Researcher: The target is Protein C10 from Pycnococcus provasolii: MASAFPAAPGGLAPPPMPTLTKENALSALKEVNEVCNANAQKLETAKAMSMGADGKPDVMKVMMVGMPIALDLAKDILAKYGFPADQGGLLAFFAACKAHDTDDEIKELAKNMRDAFLPPEVAAMLTMMMGGMGGAPTMP

The starting design is a 72-residue minibinder: QSRFERLIREESKYGNKHFRLVKKAMKKQGSDDPKAYEKVAQSVFDSMSPEEKRGFFRFARLFFRELKGVDQ

Predicted starting complex, target first:
């Protein structure tokens, strides 16, 4: 039950989000990149399964098919560095790494992890979600 | 920064709940086959209320913006 996002009952301040030192961000990203490289075929399959019939990424499938497969590969590393082994934890991990965006190696490794996990068409997905949807989008 | 932390905290429940349901269903099947994930994910998504779907897509948008770096 050790989520980094525990429920904060009334009267208590919410616990702080996990952070990373520059050194820990670098070591965690190196570990994740090694796992991504060792599992490249599985990650390519996961990204292929996240595509809609039209060859464009499907938001539901990216988040509920591709990302769970990718997160299974990274979850032990996230937990080792103090992040919940779930989608919120993965988002928090990327945010903690971005605090060190002035370091070129951290930037490159974070980009490599993102590219291993997500189809390159994510920008098109964001445009579709923003331009065509006023709330919860319908399934394509 | 603190607004971003609040958004992560508030919206993660939608992504985390359905992630856990998908994982539990996959474990019950005894499979980690990516093709089996598709059927399970569709079933979990179809069971979601309109409010849960709205929260799911809000979390997805936050997630993609952070990973793309658009919301720098």
């Amino acid at each position: 039950m050790a989520s980094a996002f525990p429920a904060a009952p009334g009267g208590l301040a919410p616990p702080p989000m996990p952070t990373l030192t520059k050194e820990n961000a670098l070591s965690a990203l190196k570990e994740v990149n090694e796992v991504c490289n060792a599992n490249a075929q599985k990650l390519e399959t996961a990204k292929a399964m996240s595509m809609g019939a039209d060859g464009k990424p499907d938001v539901m499938k990216v988040m509920m098919v591709g990302m769970p497969i990718a997160l299974d590969l990274a979850k032990d590393i996230l937990a080792k560095y103090g992040f919940p082994a779930d989608q919120g934890g993965l988002l928090a991990f990327f945010a903690a790494c971005k605090a060190h965006d002035t370091d070129d190696e951290i930037k490159e490794l974070a980009k490599n992890m993102r590219d291993a996990f997500l189809p390159p068409e994510v920008a098109a997905m964001l445009t579709m979600m923003m331009g065509g949807m006023g709330g919860a989008p319908t399934m394509p | 920064q603190s607004r971003f932390e609040r958004l992560i905290r508030e919206e993660s429940k939608y992504g985390n709940k359905h992630f856990r349901l998908v994982k539990k269903a996959m474990k019950k099947q005894g499979s980690d086959d990516p093709k089996a994930y598709e059927k399970v994910a569709q079933s979990v998504f179809d069971s979601m209320s309109p409010e849960e779907k709205r929260g799911f897509f809000r979390f997805a948008r936050l997630f993609f913006r952070e990973l793309k770096g658009v919301d720098q």

Where does it sit?

Modeller: Its three helices cover a largely helical, methionine-rich surface, including the target's M60, M63, M64, P68 and L91, with charged D72 and K98 alongside. Every structure and every effect on binding here is computed from a predicted complex, not measured.

Researcher: Each step mutates the parent, the best design so far. Is E38L+R61M+K68A worth keeping?

Modeller: Yes, predicted binding improves, so this becomes the parent. On helix 2, L38 trades a salt bridge to the target's K61 for nonpolar contact with K61 and V65. On helix 3, M61 settles against the target's V59 and M129, while A68 loses target L126. Less charge may suit this greasy surface, but no single mutation can be credited.

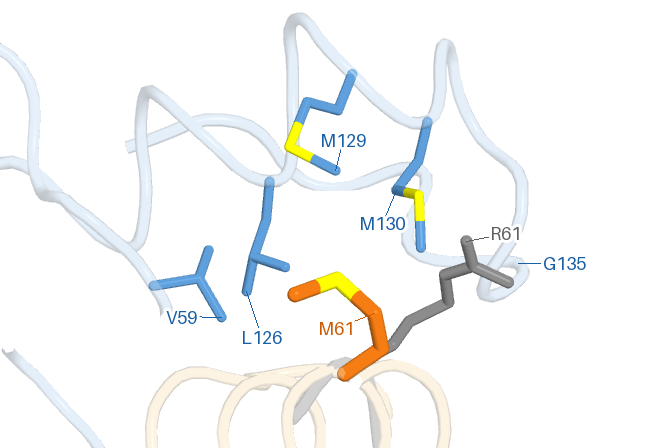
R61M near the target's V59, L126 and M129, with the old side chain gray, the new one orange and target residues blue. Dashes in these pictures mark polar contacts in a single prediction; the text goes by what most predictions agree on, which may be fewer bonds.

Researcher: Is S12N+Q72Y a stronger binder than the parent?

Modeller: No, it is predicted to be weaker. S12 on helix 1 only grazes the target's G88, and neither N12 nor the terminal Y72 finds a steady partner. The binder's I8, F19 and L62 lose contacts, so the cost may be indirect.

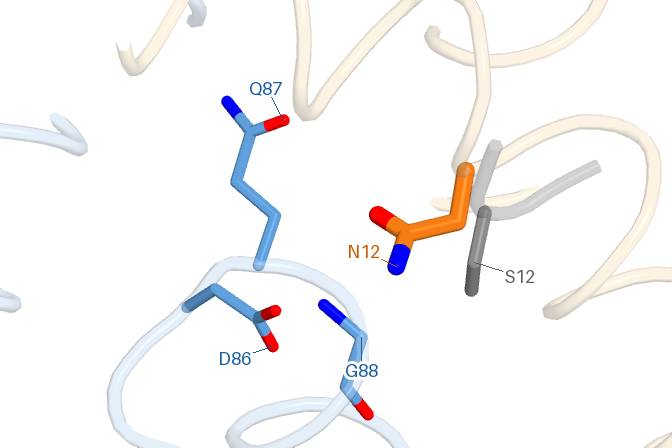
S12N beside the target's D86, Q87 and G88.

Researcher: With Q42R, does the binder become less sticky?

Modeller: No, stickier in the prediction, and R42 is carried forward. Both side chains merely brush the target's M60 from helix 2, and the binder's L67 even loses its hold on target R114 and L118. The contacts don't explain the gain.

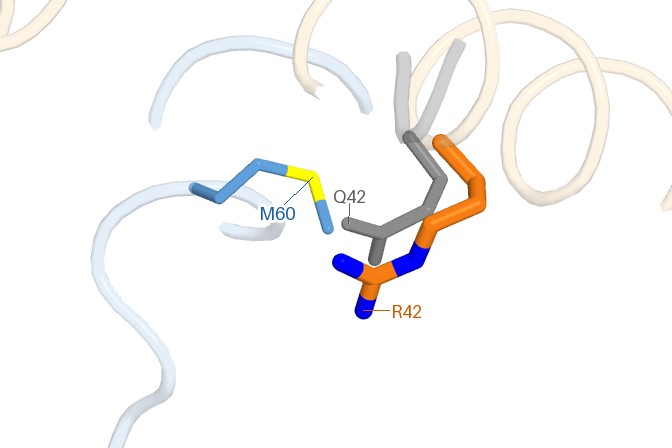
Q42R beside the target's M60.

Researcher: Which way does affinity move with F59L+E66I?

Modeller: Downward, as modelled. On helix 3, F59 lies against the target's M63, Q87 and L91, whereas the smaller leucine holds nothing steadily. I66 keeps the target's L91 but forfeits A95 and the salt bridge to K98. Either loss could be responsible.

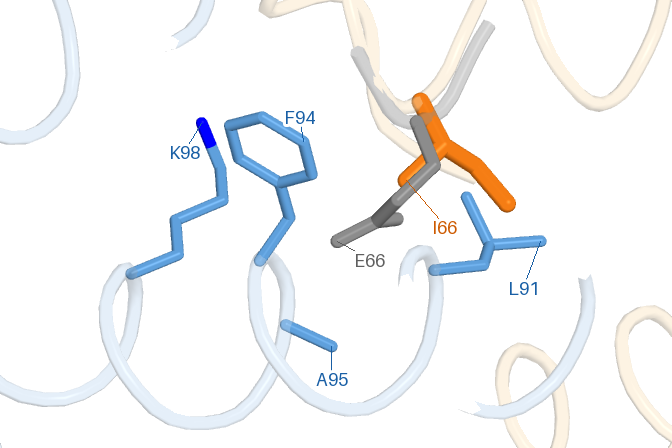
E66I with the target's L91, F94, A95 and K98.

Researcher: Does R9N+K23Y help or hurt?

Modeller: It hurts predicted binding badly. From helix 1, R9 rests on the target's P14 and hydrogen-bonds to its P15 backbone; the shorter asparagine does neither. Y23 replaces a salt bridge to the target's D72 with a hydrogen bond. Both long, basic side chains may matter.

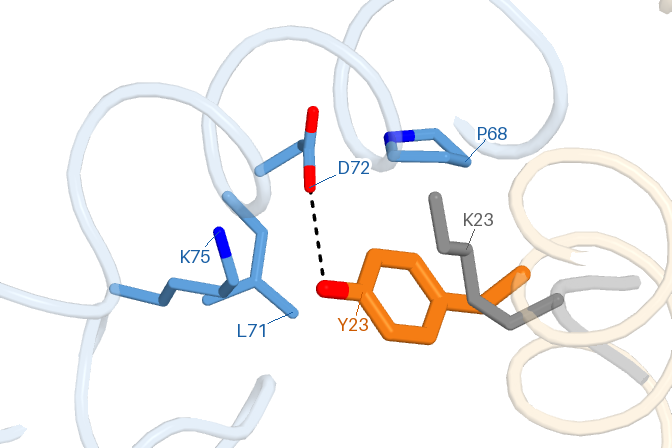
K23Y with the target's P68, L71, D72 and K75.

Researcher: How does Y37A+F63Y fare against the parent?

Modeller: Far worse, by prediction. Y37 on helix 2 covers the target's V65, P68 and I69 and hydrogen-bonds to its D72; alanine gives up nearly all of that. On helix 3, Y63 gains a hydrogen bond to target Q87 but loses L90. The missing ring at 37 is a plausible cause, though it isn't isolated.

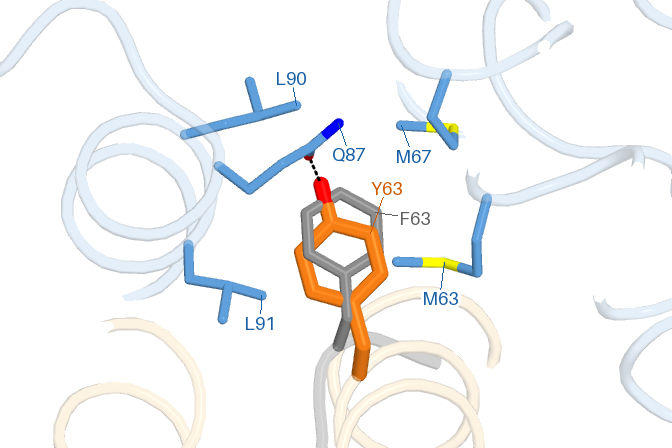
F63Y among the target's M63, M67, Q87, L90 and L91.

Researcher: Would Y37M+F45Y+F56A be worth adopting?

Modeller: No, computed binding declines sharply. M37 still touches the target's P68 and I69 but loses the hydrogen bond to D72. Y45, also on helix 2, keeps target M60 and M64 and adds M63. A56 on helix 3 all but abandons those methionines, which probably favor a broad ring nestling between their flexible side chains.

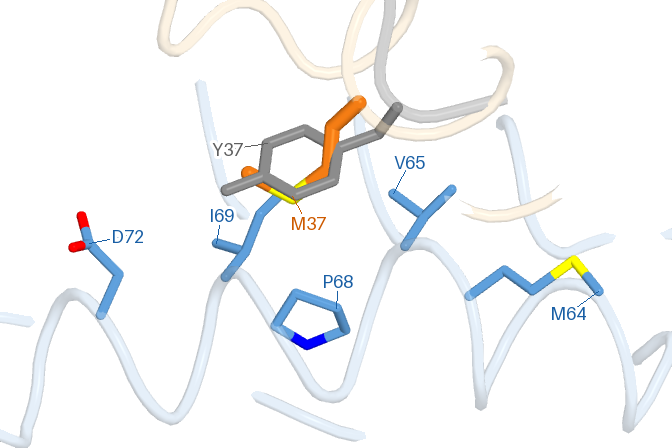
Y37M with the target's V65, P68, I69 and D72.

Researcher: Does F59L+G69Y+V70Y bind more strongly than the parent?

Modeller: No, it is expected to be much weaker. At the end of helix 3, Y69 hydrogen-bonds to the target's D101, while Y70 leaves target L126 and M130 to bond with the backbone of F94 and K98. L59 again loosens the phenylalanine's grip, and the binder's F19 loses contacts too. The new hydrogen bonds apparently don't compensate.

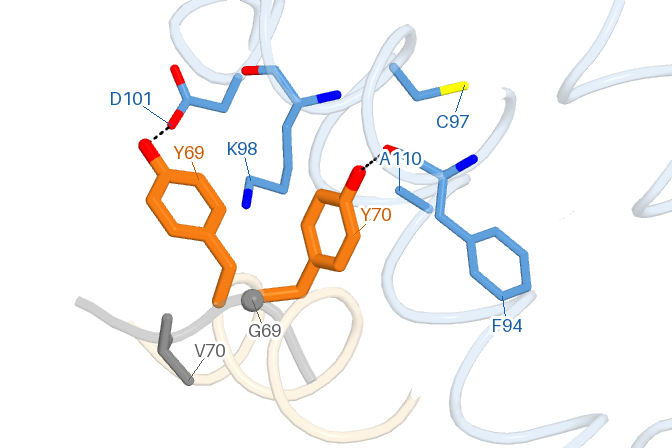
V70Y and G69Y near the target's F94, K98 and D101, with the old binder laid onto the new pose.

Researcher: Is the binder less sticky with Y37R?

Modeller: Yes, less sticky in the model. Arginine forms a salt bridge with the target's D72 and keeps V65 and I69, but loses P68. This mutation comes alone, which suggests that a charge pair cannot replace tyrosine's ring against that proline.

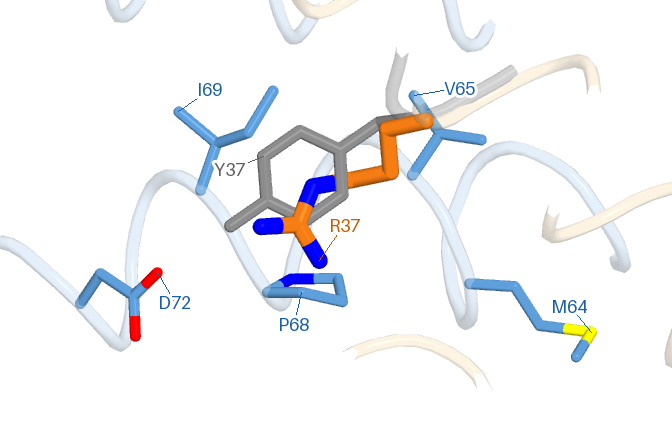
Y37R with the target's V65, P68, I69 and D72.

Researcher: Where does affinity go with P34G+F64L?

Modeller: Predicted affinity rises, giving a new parent. On helix 2, G34 gives up proline's contact with the target's M49 and I69. On helix 3, F64 spans a patch including target V59, M63, L118 and L126, while L64 keeps only M63. The pose shifts, however, and the binder's F63 and E66 reach the target's F94. Trimming bulk may let the helices seat better.

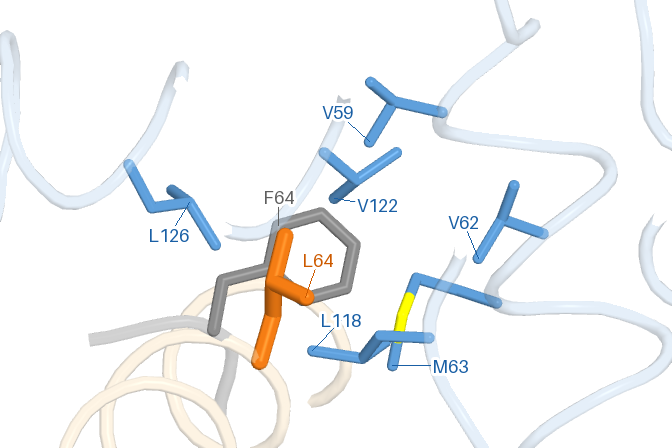
F64L among the target's V59, M63, L118 and L126.

Researcher: Is E10L+R58K a help or a hindrance?

Modeller: A hindrance to modelled binding. Neither position, on helices 1 and 3, touches the target steadily before or after. Yet the pose moves and the binder's R9 loses target P14 and P15. Local contacts don't explain that movement.

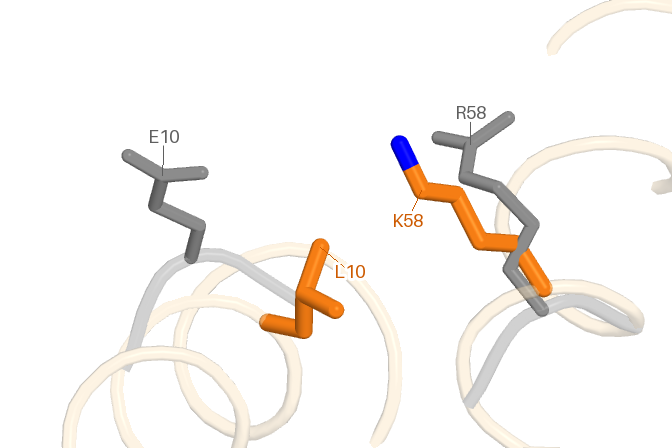
E10L and R58K, with the old binder laid onto the new pose and no target residue close enough to draw.

Researcher: How does R9Y+K13A compare with the parent?

Modeller: It is predicted to fare far worse. Y9 lies against the target's P14 and P15 but lacks arginine's hydrogen bond to the backbone. Nearby position 13 makes no steady contact either way. N9 lacks that bond too, so it may help anchor helix 1, although neither replacement comes alone.

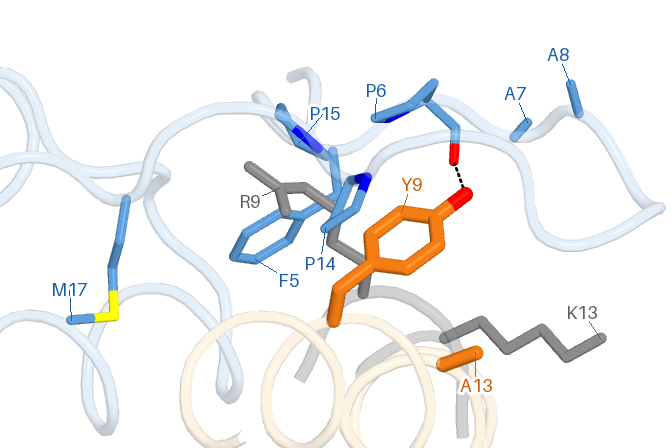
R9Y and K13A near the target's F5, P14, P15 and M17.

Researcher: Would Y37K be one to keep?

Modeller: No, expected binding falls steeply. In this parent, Y37 rests on the target's V65 and P68, whereas lysine only skims I69. The salt bridge from the binder's K23 to target D72 also disappears. As with the other replacements here, losing the ring seems costly.

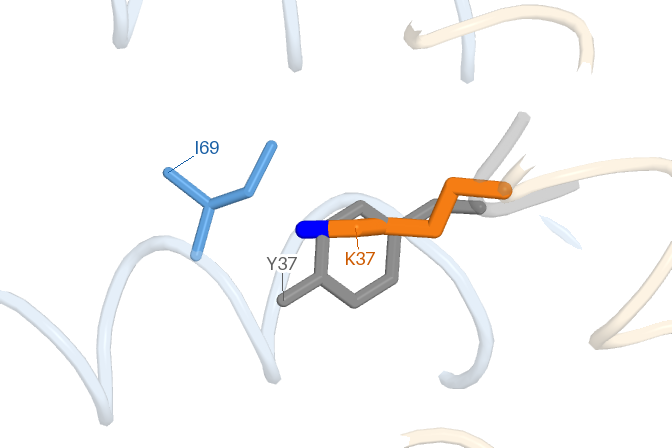
Y37K beside the target's I69, with the old binder laid onto the new pose.

Researcher: Is K23M+F45M stronger than the parent?

Modeller: No, much weaker by prediction. M23 touches the target's P68 but cannot form a salt bridge with D72. M45 keeps phenylalanine's partners, target M60 and M64. The pose shifts and the binder's R9 lets go. Together with K23Y, this hints that the charge at 23 matters, without isolating it.

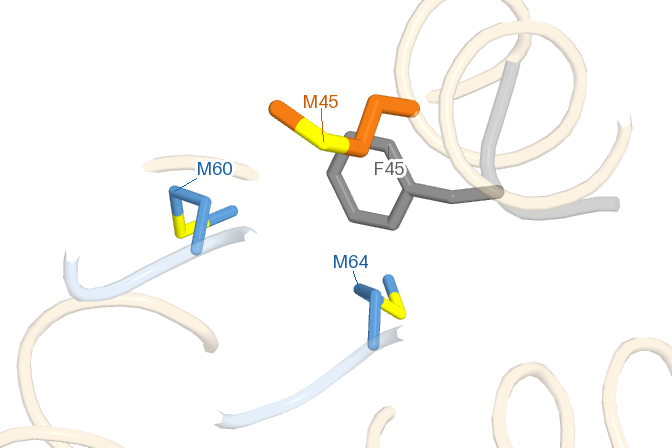
F45M with the target's M60 and M64.

Researcher: Does F4I+R65W+D71P reduce stickiness?

Modeller: Yes, it is modelled as less sticky. I4 on helix 1 sits more firmly against the target's A95, and W65 on helix 3 spreads over target L126, M130, A136 and P137. But P71 in the tail loses aspartate's salt bridge to target R114, and the binder's F63 and E66 leave target F94. Those losses may outweigh the added packing.

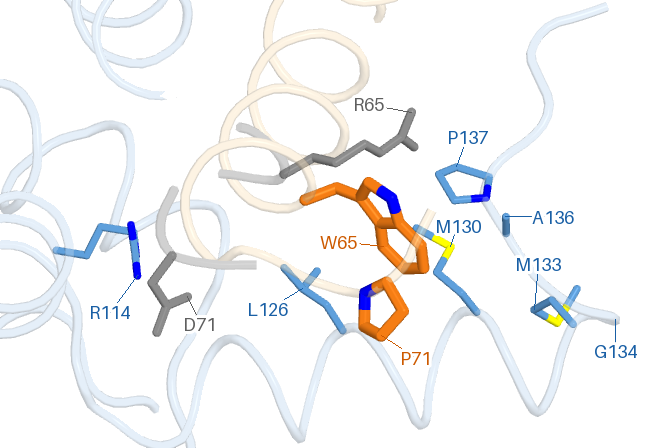
R65W and D71P near the target's R114, L126, M130 and P137.

Researcher: In which direction does I8V+F63W move affinity?

Modeller: Upward in the prediction, and both mutations are carried forward. V8 on helix 1 keeps isoleucine's partners, the target's M17, G88 and L91. W63 retains target M67 and F94 while exchanging M63 and L90 for G66 and L118. The larger ring may fill this nonpolar hollow better, though V8 could contribute.

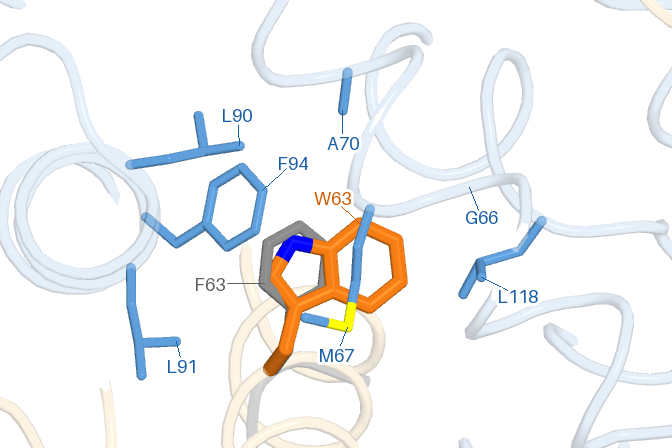
F63W among the target's G66, M67, F94 and L118.

Researcher: Does L62V help or hurt?

Modeller: Neither; predicted binding is about the same, so the parent stays. From helix 3, valine meets the target's L91, which leucine only brushes. The binder's W63 meanwhile gains target A70 and L90 but loses L118, so the changes may cancel.

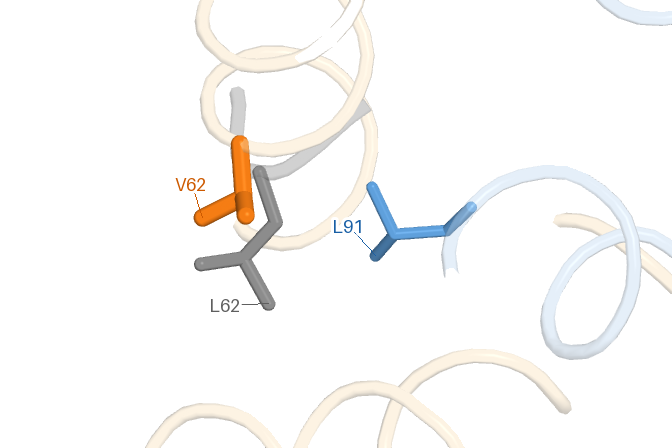
L62V beside the target's L91.

Researcher: Which design comes out best overall?

Modeller: The one carrying I8V+P34G+E38L+Q42R+R61M+F63W+F64L+K68A. It is predicted to bind far better than the start, and its modelled interface is confident: QSRFERLVREESKYGNKHFRLVKKAMKKQGSDDGKAYLKVARSVFDSMSPEEKRGFFRFAMLWLRELAGVDQ

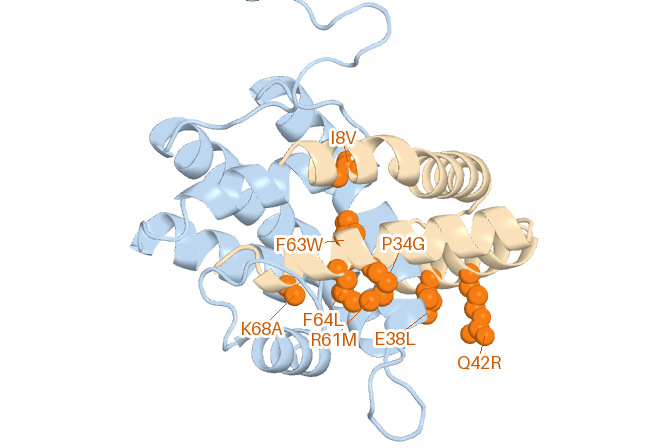
The whole final complex, with the target pale blue, the binder pale orange and side chains that differ from the start as orange spheres.

Researcher: What does this target want from a binder?

Modeller: The predictions favor a nonpolar core rich in aromatic rings. The binder's F45, F56 and F57 cover the target's M60, M63, M64 and M67, while F59 meets its L91 and W63 its F94. The clearest preference is tyrosine at binder position 37, against the target's P68 and within reach of D72. The favored design also has leucine at 38 and 64.

Around that core, the predictions favor keeping the binder's polar anchors: R9 to the target's P15 backbone, K23 to its D72, E66 to its K98 and D71 to its R114. Those preferences come from combined mutations, so each is less certain.

They argue against replacing Y37, shrinking F56 or F59, or swapping those charged anchors for uncharged residues. Extra bulk or hydrogen bonds near the end of helix 3 bring no predicted benefit in the combinations tried, and even mutations away from the interface can disturb the modelled pose.